User: The target is a DUF7674 domain-containing protein from Chitinophagaceae.

Target sequence: MITRYEVPVLLKATIPDLQQTCMPAKASLEIYVAMNSFTDLTRHAVEDHNMNLAKRCFTLAEKLYREGDSLVKLLIENCFVYSFSLFMPKDRHEMLIVESMIPASLYNLYVKQVSASGC

Starting minibinder: NSGKSSRELKFERLERLLKKMAKEDDEFLRKFDEEAEKLGMSPEERARIRAELKEEQKEDERFVVEILVKANN

Co-folded model of the target and the binder:
């Protein structure tokens, strides 16, 4: 099980681009800052068509959702996956390309979130 | 549970999540105590780090309550 205390170090070790992330004023906020930075990096990777980085980010996010503790799972679902609406294109061709990068488990979470909002 | 309101079910879900988080936090603190013993960490430094971890755990619980309460408003 990946604990919330391991996540900031794990993210920075797995995604070198995150090593530039600013440290928060309180240590108790470190996971939230790290998760937000990871989410933003993933969105920018998609927007910049950096397929290698985007797939690496989505693969790590899927692992965190599968193996994370209760808070880590909550953050993936409610922060990381919730952010997909910010980069999901409206054009169907572009949307299929982006969808091909997203692991099925995370995409299913996103679809459930969109469906719950439309009900 | 057909006799429970939507608010009661939501509160029970929040309670279950907070209880699960508390178990995960207790296990982490137990692991911390084991590692601190092996490293010969001073009692003062152990107490300081434990206090910081407990403050972090309170922040995590507050965040979870905010997410789950606001998600329904």
């Amino acid at each position: 099980m990946i604990t919330r205390y391991e996540v900031p170090v794990l993210l920075k070790a797995t995604i070198p681009d995150l090593q530039q992330t600013c440290m928060p004023a309180k240590a108790s906020l470190e996971i939230y800052v790290a998760m937000n930075s990871f989410t933003d990096l993933t969105r920018h990777a998609v927007e910049d068509h950096n397929m290698n980085l985007a797939k690496r980010c989505f693969t790590l996010a899927e692992k965190l959702y599968r193996e994370g503790d209760s808070l880590v799972k909550l953050l993936i679902e409610n922060c990381f996956v919730y952010s997909f609406s910010l980069f999901m294109p409206k054009d169907r061709h572009e949307m299929l390309i982006v969808e091909s990068m997203i692991p099925a488990s995370l995409y299913n979470l996103y679809v459930k979130q969109v469906s719950a909002s439309g009900c | 549970n057909s006799g429970k309101s939507s608010r009661e079910l939501k509160f029970e879900r929040l309670e279950r999540l907070l209880k699960k988080m508390a178990k995960e936090d207790d296990e982490f603190l137990r692991k911390f105590d084991e590692e601190a013993e092996k490293l010969g960490m001073s009692p003062e430094e152990r107490a300081r780090i434990r206090a910081e971890l407990k403050e972090e755990q309170k922040e995590d619980e507050r965040f979870v309550v905010e997410i789950l309460v606001k998600a329904n408003n």

All structures and binding effects discussed here are computer predictions, not laboratory measurements.

Binder Val64, in helix 2, rests against target Leu74. Is predicted binding better after Val64Ala, or not?

Expert: Better, yes, and this variant becomes the incumbent, the design to beat. Alanine only grazes target Leu71 and Leu74, but binder Asp60 now leans on target Arg4 and binder Ile67 on target Leu75. The smaller side chain may let the helix settle differently, although helix 1 loses polar links to target Arg4 and Tyr5.

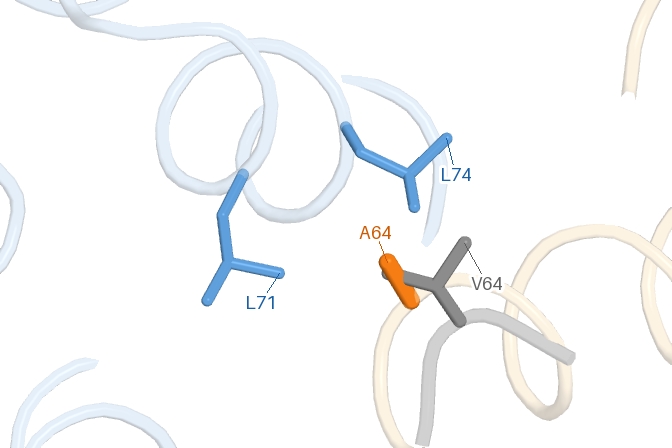
Val64Ala beside target Leu71 and Leu74, with the old side chain gray, the new one orange and target residues blue. Dashes in these pictures mark polar contacts in a single prediction; the description keeps to bonds found in a majority of the models.

User: Binder Asp60, in helix 2, forms a salt bridge with target Arg4 and touches Leu71. Is Asp60Glu something I'd regret ordering, binding-wise?

Expert: Probably; predicted binding gets worse. The variant has no reliable docked position, so its contacts are uncertain. The charge is the same, which suggests that a carboxylate held one carbon farther out fits this partly hydrophobic spot poorly.

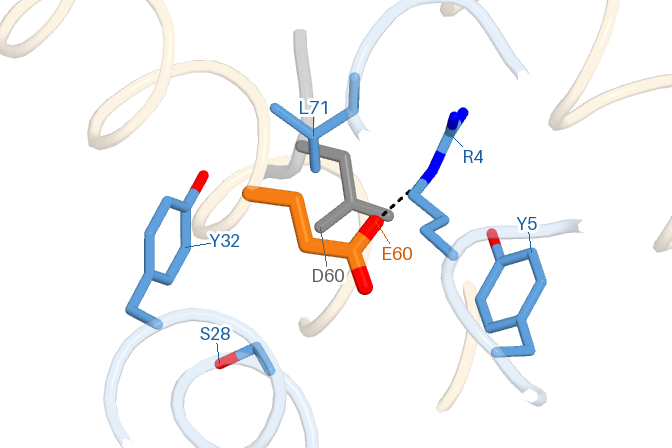
Asp60Glu with target Arg4, Tyr5, Ser28, Tyr32 and Leu71.

User: Binder Asp60 therefore stays beside target Arg4 and Leu71. Does Asp60Tyr improve complementarity at the interface?

Expert: Yes, modelled binding improves, and this is the new incumbent. The ring lies against target Arg4, Tyr5, Ala27, Ile31 and Leu71, while binder Met21 gains contact with Arg4 and Leu71, including a backbone hydrogen bond to the arginine. Filling this space apparently outweighs losing two salt bridges: Asp60's own, and binder Glu59's with target Lys26.

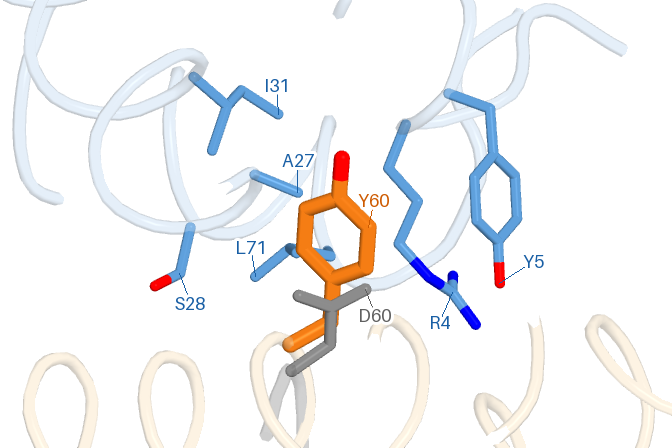
Asp60Tyr among target Arg4, Tyr5, Ala27, Ser28, Ile31 and Leu71.

User: Binder Ile67, farther along helix 2, meets target Leu74, Leu75 and Asn78. Explain how Ile67Val changes binding.

Expert: It leaves predicted binding about as is, so Ile67 stays. Valine, one carbon smaller, misses Asn78 but keeps both leucines, which seem to be the partners that matter.

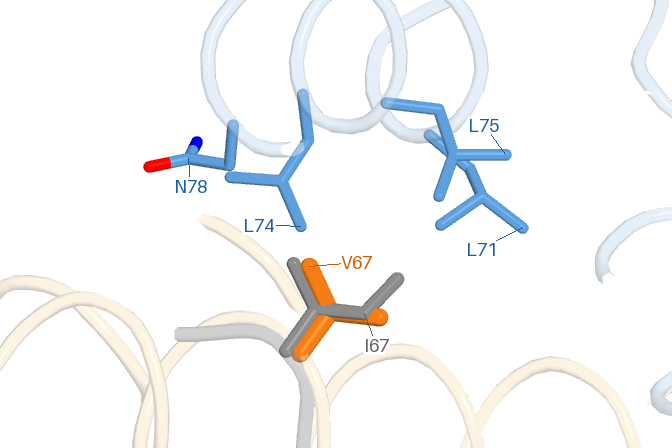
Ile67Val with target Leu71, Leu74, Leu75 and Asn78.

User: Binder Glu59, in helix 2, touches target Lys26 and hydrogen-bonds to the backbone of target Ala27. If we introduced Glu59Tyr, should we expect the binder to improve?

Expert: No, expect a decline, so Glu59 is kept. Tyrosine contacts and hydrogen-bonds to Lys26, and binder Tyr60 takes over the bond to Ala27, but binder Phe63 loses target Ser28. A negative charge probably suits this lysine-bearing loop better than a neutral ring does.

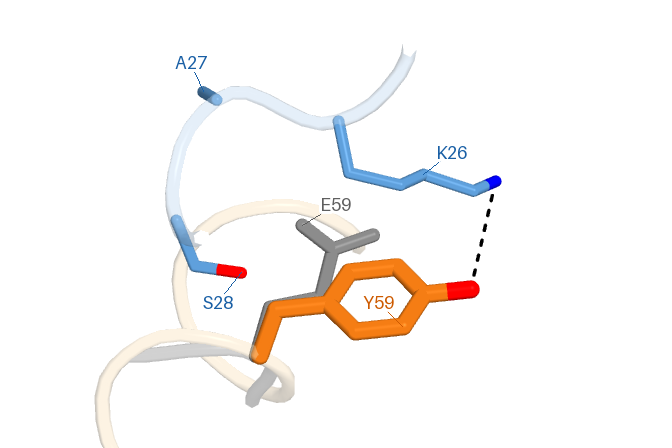
Glu59Tyr near target Lys26, Ala27 and Ser28.

User: Binder Leu68, late in helix 2, only brushes target Leu74. Is predicted binding better after Leu68Thr, or not?

Expert: Not. It's far worse, and no dependable binding mode emerges. So light a contact hardly explains that. Threonine is smaller, polar and less comfortable in helices, so it may unsettle the binder itself.

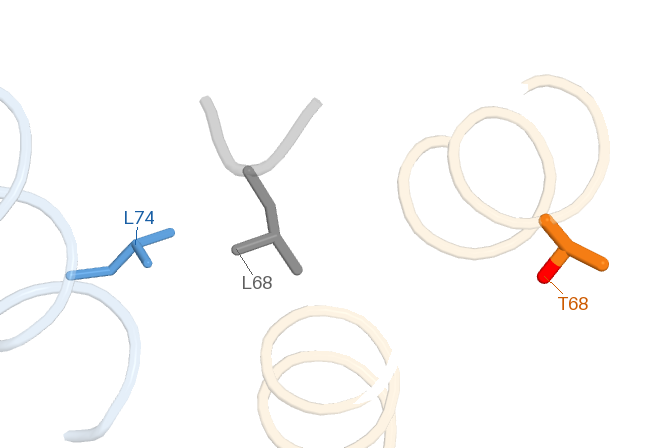
Leu68Thr overlaid on the incumbent's pose, near target Leu74.

User: Binder Phe28, in helix 1, sits against target Tyr5. Would I regret ordering Phe28Tyr?

Expert: No, it improves computed binding and becomes the incumbent. The new ring rests on Tyr5 just as the old one did, and the added hydroxyl makes no evident bond to the target. The contacts leave this gain unexplained.

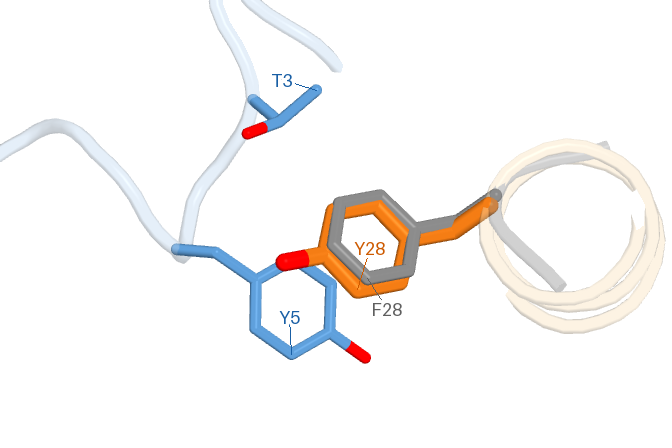
Phe28Tyr next to target Thr3 and Tyr5.

User: Binder Gln57, in helix 2, makes only faint contact with target Tyr5. Does Gln57Tyr make the interface more complementary?

Expert: No, predicted binding worsens, and Gln57 remains. The ring does press on Tyr5, and helix 1 picks up contacts with target Met1, Thr3 and Leu74. However, binder Met21 loses its hold on target Arg4 and Leu71, backbone hydrogen bond included. The added bulk likely shifts the binder off a better arrangement.

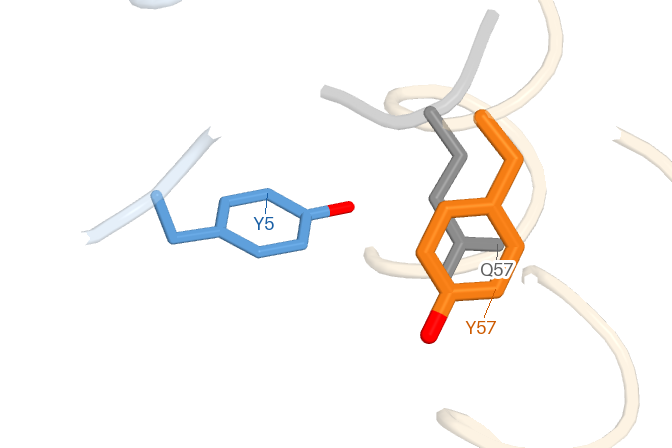
Gln57Tyr beside target Tyr5.

User: Binder Tyr28 lies against target Tyr5. Briefly, how does Tyr28Val change binding?

Expert: Modelled binding stays about the same, and the incumbent keeps Tyr28. Valine still nestles against Tyr5, and binder Glu24 gains a contact with target Met1. Evidently a compact nonpolar group can serve here in place of a ring.

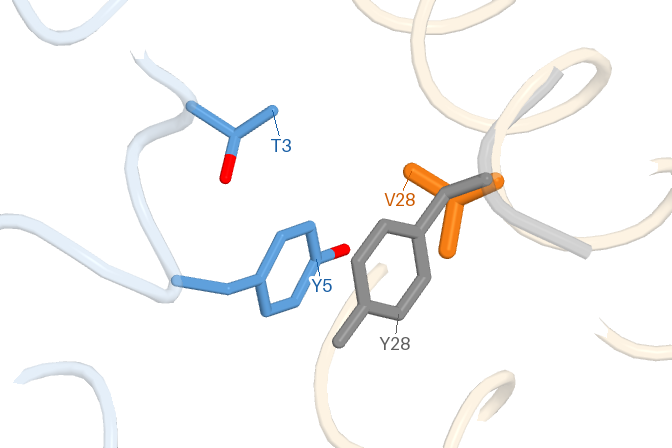
Tyr28Val with target Thr3 and Tyr5.

User: Binder Glu24, in helix 1, forms a salt bridge with target Arg4 and hydrogen-bonds to both the side chain and backbone of target Ser70. It also sits close to the like-charged target Asp69. Should we expect Glu24His to improve the binder?

Expert: No, expect a steep decline; the variant has no trustworthy placement on the target. Histidine would ease the repulsion from Asp69, but this mostly neutral ring probably cannot replace a carboxylate that ties Arg4 and Ser70 together. Glu24 stays.

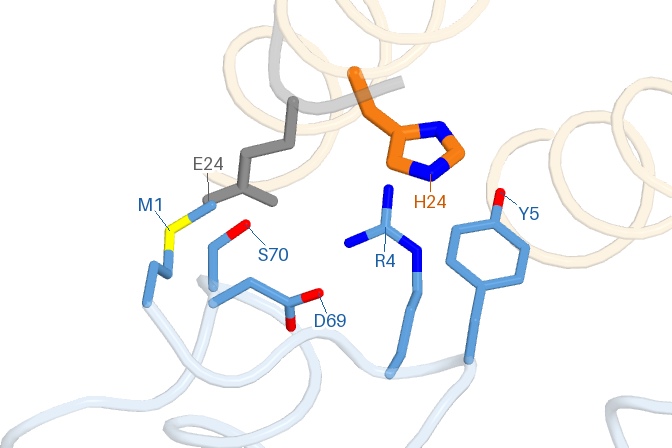
Glu24His superimposed on the incumbent's pose, with target Met1, Arg4, Tyr5, Asp69 and Ser70.

User: Back to binder Tyr28 and its contact with target Tyr5. Is predicted binding better after Tyr28Ala, or not?

Expert: Not. It's much worse, so Tyr28 is retained. Alanine scarcely reaches Tyr5. Since valine was tolerated, the position seems to need enough bulk to cover that target ring, and a lone methyl group falls short.

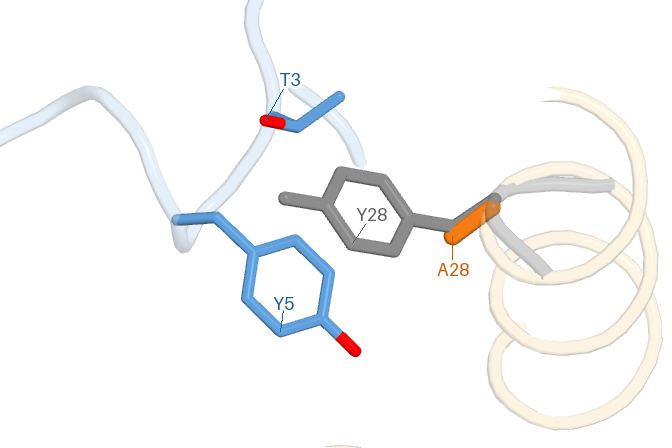
Tyr28Ala near target Thr3 and Tyr5.

User: Binder Lys20, in helix 1, leans on target Ser70. Is Lys20Glu an order I'd regret?

Expert: Not really; predicted binding is essentially unchanged, and Lys20 stays. Glutamate barely reaches Ser70. With the charge reversed and the contact weakened to no clear effect, this position appears to contribute little.

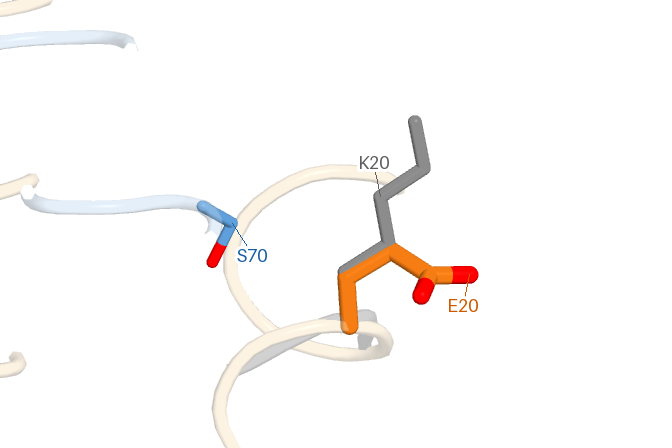
Lys20Glu beside target Ser70.

User: Binder Leu68 still just skims target Leu74. Does Leu68Tyr improve the fit to the target?

Expert: Yes, computed binding improves, making this the incumbent. Tyrosine also only skims Leu74, so the contacts don't account for the gain. Taken with the threonine result, it suggests that a large side chain here helps indirectly, perhaps by supporting the binder's own structure.

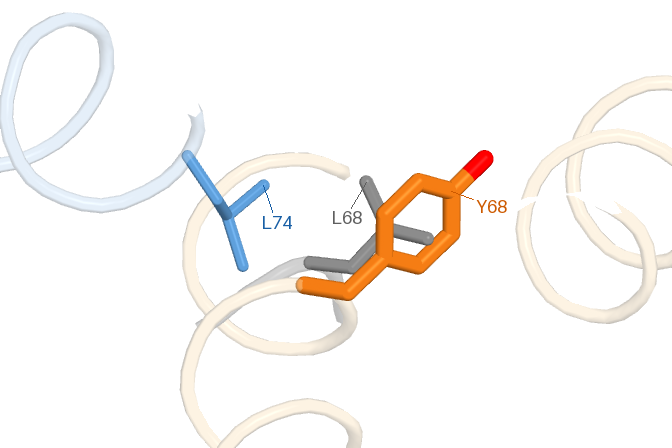
Leu68Tyr near target Leu74.

User: Binder Asp25, in helix 1, has a salt bridge to target Arg4 and a hydrogen bond to target Tyr5. What does Asp25Leu do to binding?

Expert: It leaves predicted binding roughly where it was, so Asp25 is kept. Leucine gives up both bonds and hardly touches either residue, and a few neighboring contacts also go. Meanwhile, binder Gln57 hydrogen-bonds to target Arg4 and binder Leu53 meets target Tyr5, which may offset the losses.

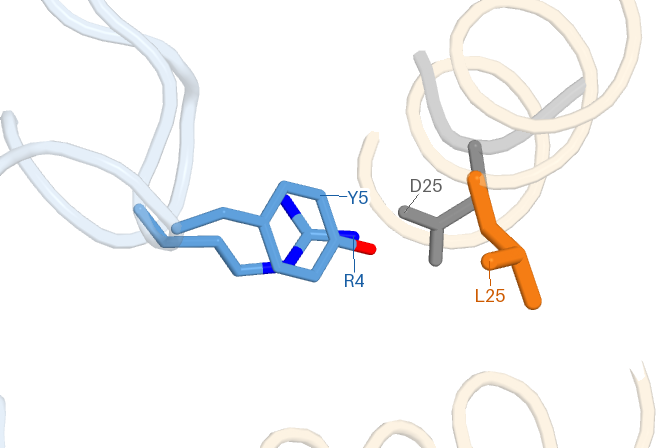
Asp25Leu with target Arg4 and Tyr5.

User: Binder Phe63, in helix 2, contacts target Ser28, Ile31, Tyr32, Leu71 and Leu75. If we introduced Phe63Leu, should we expect an improvement?

Expert: Yes, improvement is expected, and the variant takes over as incumbent. Leucine keeps Ser28, Tyr32 and Leu71 but lets go of Ile31 and Leu75, while binder Gln57 gains a hydrogen bond to target Tyr5. A smaller hydrophobic group may seat the helix more comfortably, even though it touches less.

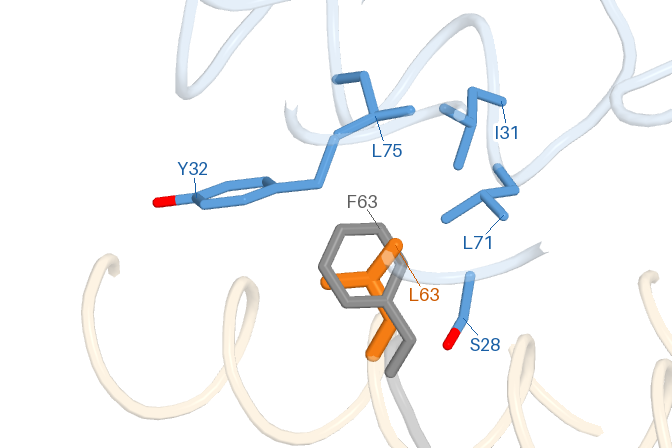
Phe63Leu among target Ser28, Ile31, Tyr32, Leu71 and Leu75.

User: Binder Phe11, in helix 1, has no consistent contact with the target. Is predicted binding better after Phe11Leu, or not?

Expert: Not better; about the same, so Phe11 stays. Leucine makes no lasting contact either, as fits a conservative substitution away from the interface.

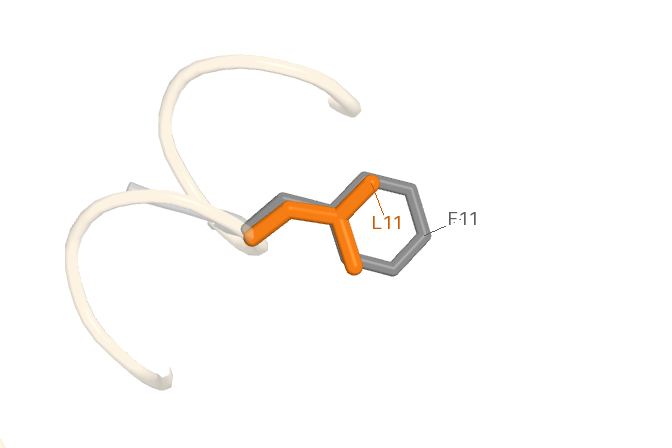
Phe11Leu, with no target residue close enough to be drawn.

User: Which design comes out best overall?

Expert: The one carrying Phe28Tyr+Asp60Tyr+Phe63Leu+Val64Ala+Leu68Tyr. It is predicted to bind far better than the starting design, with a confidently modelled interface.

Its sequence: NSGKSSRELKFERLERLLKKMAKEDDEYLRKFDEEAEKLGMSPEERARIRAELKEEQKEYERLAVEIYVKANN

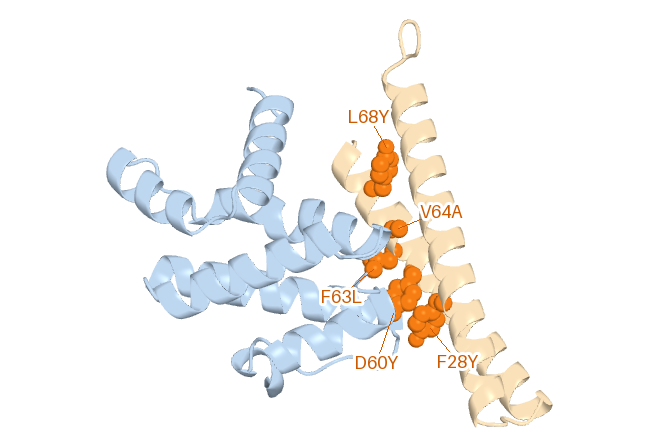
The final complex, with the target pale blue, the binder pale orange and side chains that differ from the start shown as orange spheres.

User: What does this target want from a binder?

Expert: The predictions favor a nonpolar center with a few well-placed polar groups around it. On binder helix 2, that means tyrosine at 60, filling the space between target Arg4, Tyr5, Ala27, Ile31 and Leu71. Next to it, leucine at 63 and alanine at 64 do better than their larger predecessors. Isoleucine or valine at 67 covers target Leu74 and Leu75, and position 68 prefers tyrosine despite little direct contact.

On binder helix 1, they favor Glu24 linking target Arg4 and Ser70, Met21 against target Arg4 and Leu71, and tyrosine or valine at 28 to cover target Tyr5. Binder positions 11, 20 and 25 tolerate the substitutions tried.

They argue most strongly against histidine at 24, alanine at 28 and threonine at 68. They also disfavor glutamate at 60, and tyrosine in place of binder Gln57 or Glu59, whose polar side chains end up paired with target Tyr5 and Lys26, respectively.